Target, a bacterial PilZ domain-containing protein: MFEAKRRFQRIRTDAEAKISAPIMGGVPDKARVGELGLGGCLFHTEERIGVGRMFMLYLNLAGREVSAVVKILYDYVNEDGMVCSGAEFLDVEDEDLAVLTGFIDKHVSGTPATLN

Starting design, a 94-residue minibinder: PYSEETLKQMLKLLRKFQKYVMEKGISLDDLSEEELMKKFKEAAKKDDGIDDEVLEIVIKMVREEFKKGNGDADEVVWKVYEEIIEMKRELRER

Here is the predicted structure of the unmutated complex.
């Protein structure tokens, strides 16, 4: 089912992120980004955020902070009880987009896919 | 209709506002309209490349959205953000 070739380049990663979601009590929640592409990411949190919610996600990519406005497209609870959210990037300023692009390119180059 | 540069500054202001709120630990749930406007002005530092005209446009959008009425300050800010993102998408389609 999920073995089909991907349409967009995505990497697996484990990046720290912070969420600006005031509904979660005014202190930014922490998240772990497990998959990352130019169009969005998959991350997990201890608490559900909600499909359709928009907020600011602050990703730490190898010490460089990238901020993105995201919208939750889907979520589910994994076997560990963590809420996993698939999110689309709606707004990333050009400087941060360059950081994001470079981070993804470096991961592809430094961890070559084994296609043989 | 706003120029691409004006829309970019609007989005920059909203990004700065969200970062300001996060860094200061500000809860938006209970802010009055006046307190929200003050926080916007605090977040829009004069040396950050945000024209005063752009600040006034965003403040006006937030005030108008607040006065429509069924949202707290957080919902208002995110509705304005969504509107500006949509304007930018529409501009790129043309």
């Amino acid at each position: 089912m999920f073995e089909a070739k991907r349409r967009f380049q995505r990497i697996r990663t484990d990046a720290e992120a912070k969420i600006s979601a005031p509904i979660m009590g005014g202190v930014p929640d922490k998240a772990r980004v497990g998959e990352l592409g130019l169009g969005g990411c998959l991350f997990h949190t201890e608490e559900r955020i909600g499909v359709g919610r928009m907020f600011m996600l602050y990703l730490n990519l190898a010490g460089r902070e990238v901020s993105a406005v995201v919208k939750i497209l889907y979520d589910y609870v994994n076997e560990d009880g963590m809420v996993c959210s698939g999110a689309e990037f709606l707004d990333v300023e050009d400087e941060d987009l360059a950081v994001l692009t470079g981070f993804i390119d470096k991961h592809v180059s430094g961890t070559p896919a084994t296609l043989n | 209709p706003y120029s691409e540069e004006t829309l970019k500054q609007m989005l920059k202001l909203l990004r700065k506002f969200q970062k300001y709120v996060m860094e200061k630990g500000i809860s938006l749930d209970d802010l009055s309209e006046e307190e929200l406007m003050k926080k916007f002005k605090e977040a829009a530092k004069k040396d950050d490349g945000i024209d005063d005209e752009v600040l006034e446009i965003v403040i006006k959008m937030v005030r108008e959205e607040f006065k429509k009425g069924n949202g707290d300050a957080d919902e208002v800010v995110w509705k304005v953000y969504e509107e500006i993102i949509e304007m930018k998408r529409e501009l790129r389609e043309r």

The site lay mainly on the target's β-strands, where hydrophobic M54, F55, M56 and V69 sat near an acidic patch formed by D91, E93 and D94. The binder presented helices 1 and 4 to this surface. All structures and outcomes here were computational predictions, not experimental measurements. Each design added mutations to the best binder so far, called the incumbent, and was compared with it.

The first design carried I85M in helix 4, where the isoleucine grazed target M54, V69, L90 and D91. It scored below the starting design. The complex could not be modelled reliably, so any reason is tentative, but a long, flexible methionine may have fitted less well than a compact, branched side chain.

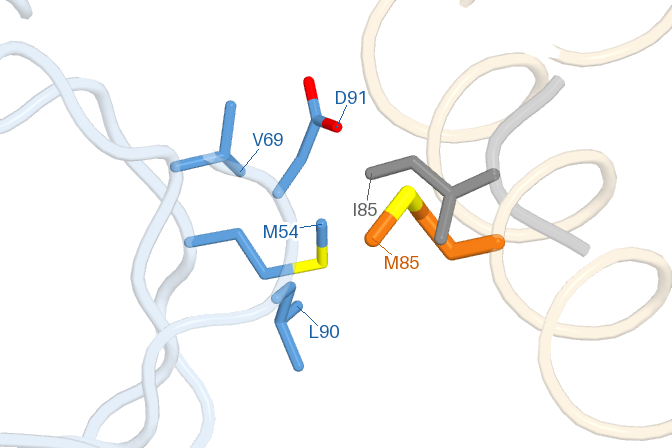
I85M, with the old side chain in gray, the new one in orange and target M54, V69, L90 and D91 in blue. Here and below, any dashes link polar atoms that lie close in one sampled model; the text follows the consensus of the predictions, so the two can differ.

Y81E, one helical turn away, replaced a tyrosine that rested against target M56 and V69 and hydrogen-bonded to target D91. Predicted affinity was far lower, and no dependable binding mode emerged. Glutamate would have put a negative charge against hydrophobic residues and near an aspartate, both probably costly.

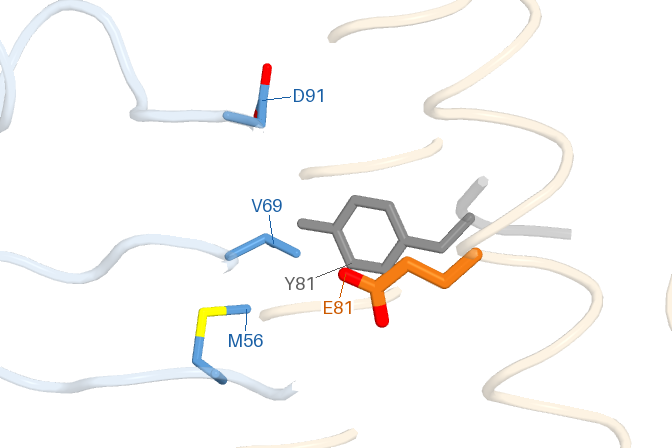
Y81E with target M56, V69 and D91.

K12H changed a helix 1 lysine that had no lasting contact with the target. This design outperformed the starting sequence in silico and became the incumbent. H12 lay against target E93 and hydrogen-bonded to it, while binder R15 gained hydrogen bonds to target S67 and the backbone of D91. The shorter, stiffer histidine may have held a polar group beside E93 more consistently than lysine did.

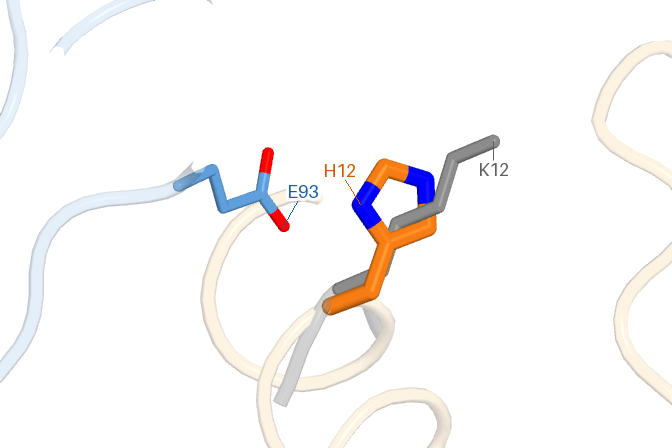
K12H beside target E93.

Next came R15Y. The arginine had leaned on target M56 and E93, hydrogen-bonded to S67 and D91, and formed salt bridges with D91 and E93. The calculation favored tyrosine, which was carried forward. Its ring lay across target M56, S67, V69, D91 and E93, and it hydrogen-bonded to both the side chain and backbone of D91. Tyrosine plausibly suited this border between nonpolar and acidic surface well enough to offset the lost salt bridges.

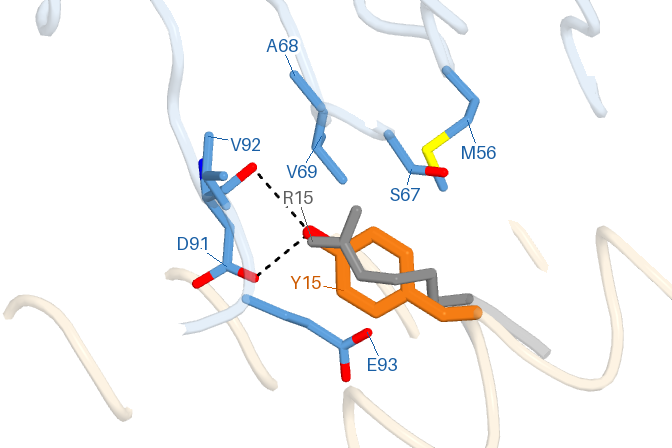
R15Y among target M56, S67, V69, D91 and E93.

W78M altered a helix 4 tryptophan that covered target P22, M54, F55 and V69. The design underperformed by a wide margin in silico, and its placement on the target was uncertain. Methionine is hydrophobic too, so the likely loss was the broad, flat surface of an aromatic ring.

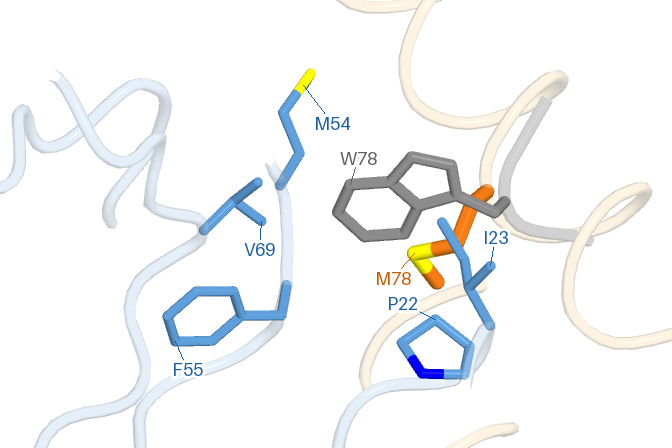
W78M laid onto the earlier design's pose, with target P22, M54, F55 and V69.

Y81L replaced a tyrosine that, in this incumbent, touched only target M56. Predicted affinity was lower. Leucine reached target M56 and V69, and a salt bridge appeared between binder K88 and target D94 as another, between binder R89 and target E88, disappeared. These contacts did not clearly explain the drop, although leucine offers less surface than a ring.

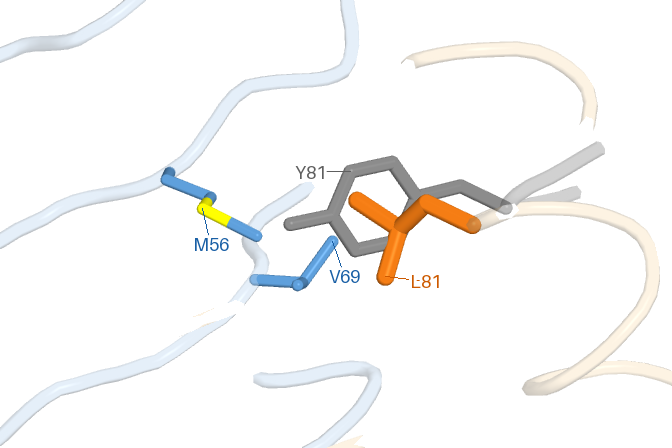
Y81L with target M56 and V69.

Q18R+D74N+I85E changed a glutamine hydrogen-bonded to target S20, an aspartate that met target P22 and I23, and an isoleucine lying on target V69 and L90. The combination was strongly disfavored by the calculation and gave no trustworthy model of the complex. Placing glutamate on a hydrophobic surface was one plausible cause, but the mutations could not be judged separately.

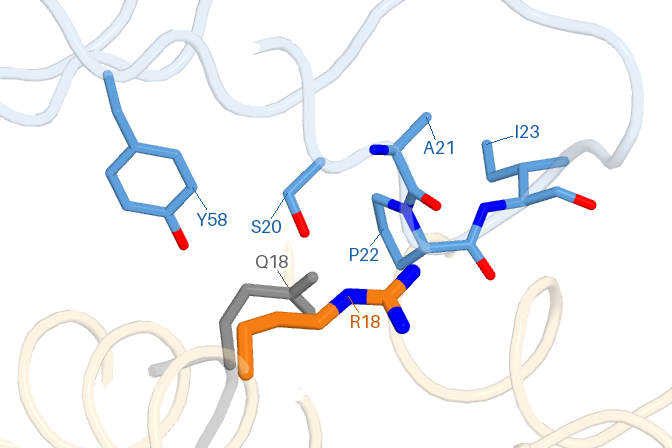
Q18R laid onto the earlier design's pose, near target S20, P22, I23 and Y58.

D29S affected a binder loop residue with no persistent target contact. It scored above the incumbent and took its place. Serine stayed clear of the target as well, so the contacts offered no explanation. An indirect effect on the loop or on overall charge was possible.

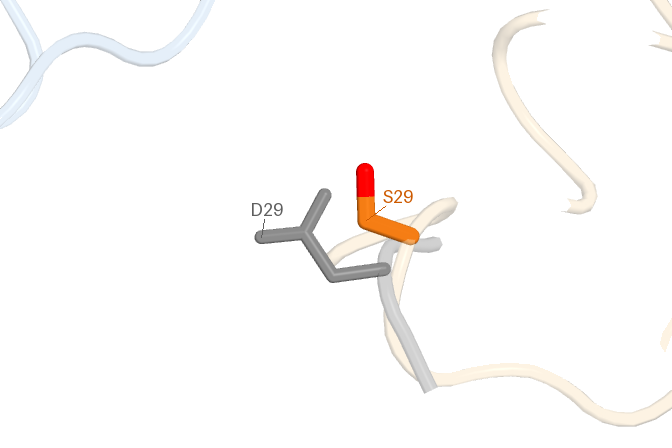
D29S, with the old binder laid onto the new pose and no target residue close enough to be drawn.

In D52R+D74G+W78F, neither aspartate had a regular target partner in the incumbent, while the tryptophan lay on target M54, F55, M56 and V69. Predicted affinity was much lower. R52 stayed out of the interface, G74 brushed target P22, and F78 contacted target P22 and M54. The smaller ring covered less of the strands in this model, but glycine could also have loosened helix 4, or the charge reversal could have disturbed helix 3.

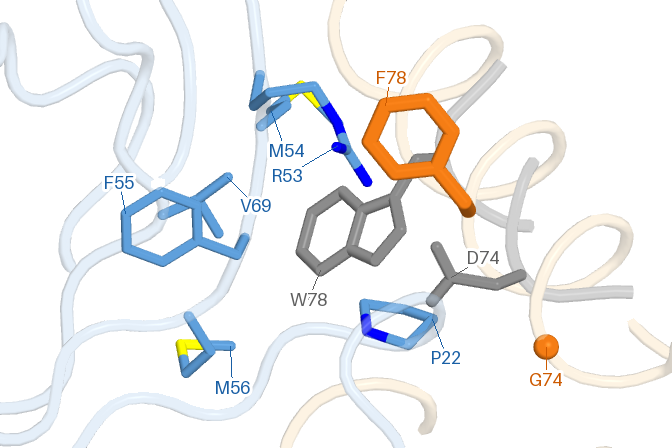
W78F and D74G near target P22, M54, F55, M56 and V69.

L14I swapped a helix 1 leucine that did not consistently touch the target for its isomer. The design scored far below the incumbent, with no reliable placement on the target. No lost contact accounted for this. Isoleucine branches closer to the backbone and may have upset the helix or the binder's own packing.

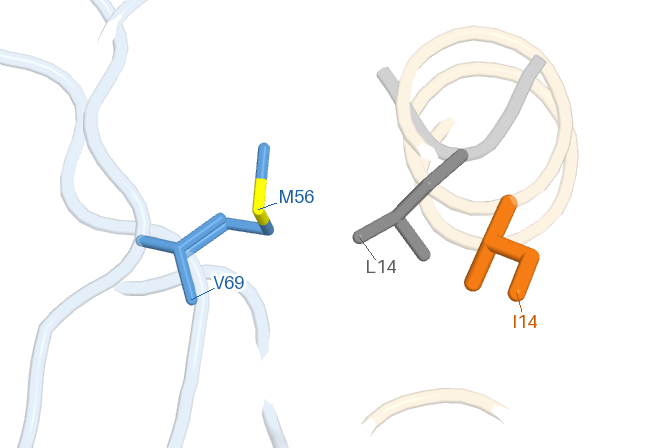
L14I near target M56 and V69.

W78S put a small polar residue in place of the tryptophan spanning target M54, F55, M56 and V69. It underperformed badly in silico, and the binding mode was left undefined. Serine probably could not cover the hydrophobic patch, consistent with the earlier suggestion that this position needed a broad side chain.

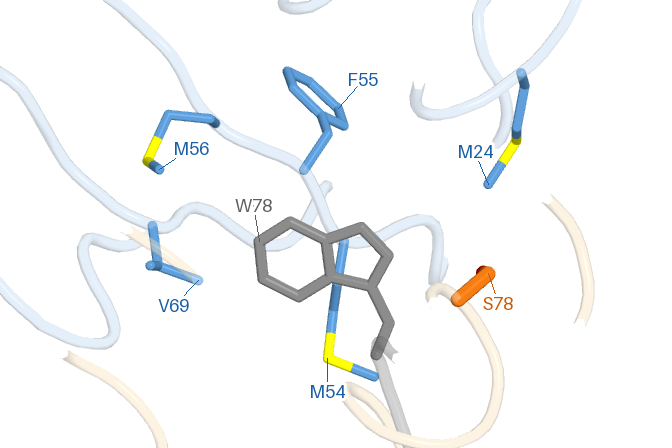
W78S with target M54, F55, M56 and V69.

F40I+W78F+I84L combined a change to that same tryptophan with mutations in helices 2 and 4, at residues that did not engage the target. Predicted affinity was higher, and all three mutations passed into the new incumbent. F78 sat on target M54, F55 and V69, while I40 and L84 remained outside the interface and may have adjusted the binder's internal packing. No single mutation could be credited. Still, W78F had now appeared in both a favored and a strongly disfavored design, so its accompanying mutations evidently mattered.

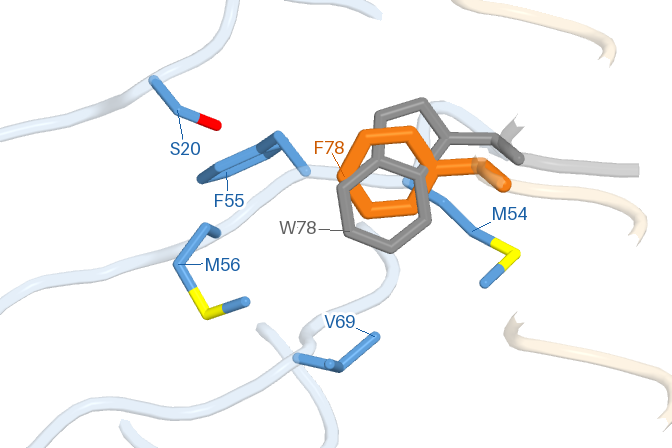
W78F with target M54, F55, M56 and V69.

Q18F replaced the helix 1 glutamine that hydrogen-bonded to target S20 and nestled against S20 and M56. The calculation strongly disfavored it. Phenylalanine contacted target M56 and V69 but could not keep the hydrogen bond. Binder Y15 also lost its hydrogen bonds to target D91, and binder K19 its salt bridge to target E65. A new salt bridge from binder E82 to target K71 apparently did not compensate for the disrupted polar contacts along helix 1.

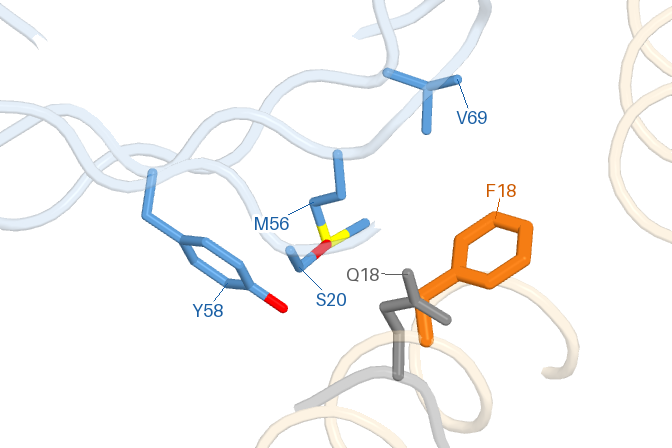
Q18F among target S20, M56, Y58 and V69.

Y15N exchanged the tyrosine that lay over target M56, S67, V69 and E93 and hydrogen-bonded to D91. Predicted affinity was essentially unchanged, and the incumbent was retained. Asparagine touched target M56 and hydrogen-bonded to E93, while binder F78 and I85 lost contact with target V69. The new hydrogen bond may have made up for the reduced packing, suggesting that a ring was not required here.

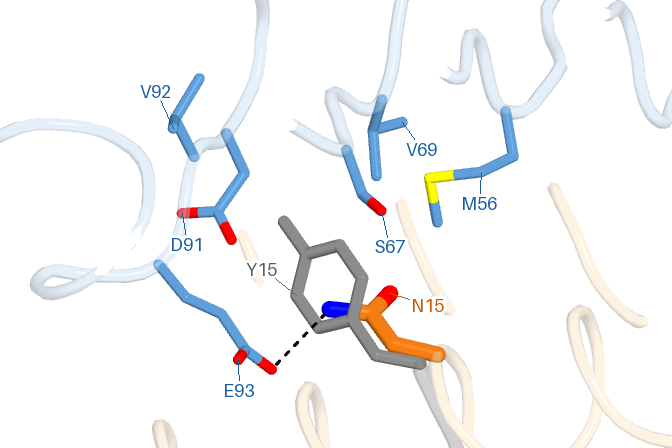
Y15N among target M56, S67, V69, D91 and E93.

Q18L returned to the glutamine in contact with target S20 and M56. This design scored below the incumbent. Leucine kept only the M56 contact, and binder K8 lost its salt bridge to target D94. Binder Y15 traded its hydrogen bonds with target D91 for others with D96 and the backbones of S67 and E93. Both nonpolar substitutions had thus cost the S20 hydrogen bond and shifted nearby contacts, and the bulkier one had fared worse.

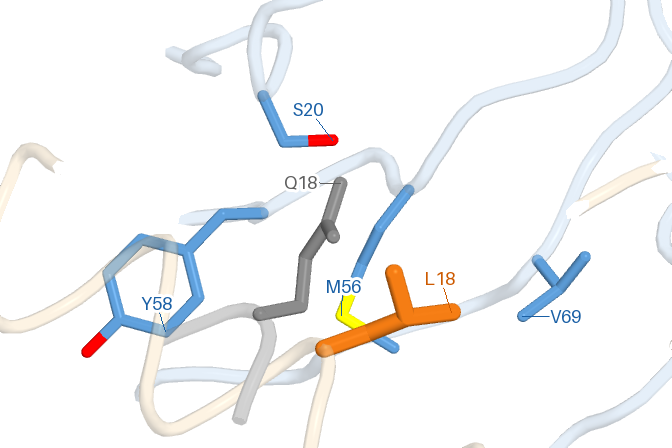
Q18L among target S20, M56, Y58 and V69.

Y15N+D30E+Y81L changed the tyrosine bonded to target D91, a loop aspartate away from the interface, and the tyrosine on target M56 and V69. The design underperformed in silico, and the binder settled in a shifted position. N15 hydrogen-bonded to target S67 and E93, L81 met target F55, M56 and V69, and E30 had no regular partner. Binder Q18, F78 and I85 lost their contacts with target M56, V69 and D91, respectively. The separate results for Y15N and Y81L made the leucine the likeliest cause, though D30E was never tested alone.

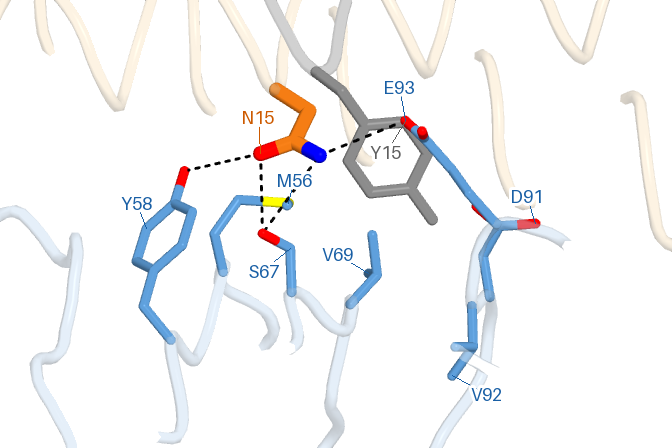
Y15N near target M56, Y58, S67, D91 and E93.

Q18F+M22L+D30E altered the glutamine bonded to target S20, a helix 1 methionine resting on target Y58, and the same loop aspartate. Predicted affinity was far lower, and the model of the complex was unreliable. Q18F had been strongly disfavored alone and could have accounted for this, leaving the effects of the other mutations unknown.

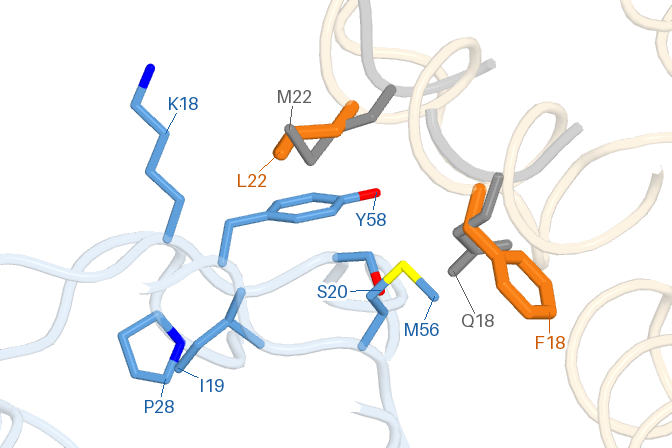
Q18F and M22L near target S20, P28, M56 and Y58.

In L11N+S27A+F78I, the original leucine skimmed target D91, the loop serine lightly met target P22, and the phenylalanine covered target M54, F55 and V69. It scored far below the incumbent and yielded no well-defined complex. Losing the ring at position 78 was a likely contributor, given the methionine and serine results, but the other mutations may have shared the cost.

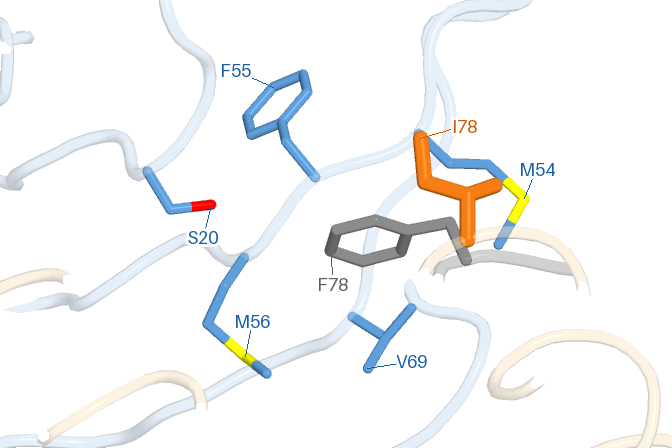
F78I laid onto the earlier design's pose, with target M54, F55, M56 and V69.

The best design overall carried K12H+R15Y+D29S+F40I+W78F+I84L. Its predicted affinity was far higher than that of the starting design, and its interface was modelled with confidence.

Final design: PYSEETLKQMLHLLYKFQKYVMEKGISLSDLSEEELMKKIKEAAKKDDGIDDEVLEIVIKMVREEFKKGNGDADEVVFKVYEELIEMKRELRER

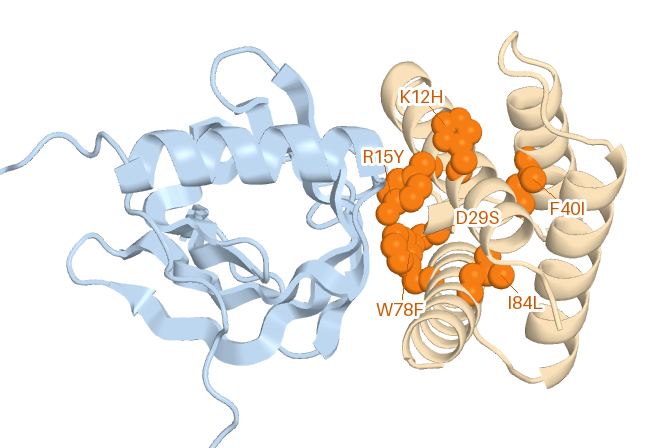
The final complex, with the target in pale blue, the binder in pale orange and side chains that differ from the start as orange spheres.

Against this target, the predictions favored a hydrophobic face on binder helix 4. Position 78 needed an aromatic ring over target M54, F55 and V69, either tryptophan or, with suitable accompanying mutations, phenylalanine. Tyrosine at 81, on target M56 and V69, was preferred to leucine and especially to glutamate. Isoleucine at 85, on target V69, L90 and D91, was preferred to methionine.

Along binder helix 1, the predictions favored side chains able to hydrogen-bond: histidine at 12 for target E93, tyrosine or asparagine at 15 for target D91 or E93, and glutamine at 18 for target S20. Binder K8, K19 and K88 added salt bridges to target D94, E65 and D91, respectively, though these lysines were never varied.

The changes to avoid, according to the calculations, were nonaromatic residues at binder position 78, negative charge on the hydrophobic patch, and nonpolar replacements for Q18. Positions outside the interface also called for care, since D29S was favored and the seemingly mild L14I was strongly disfavored.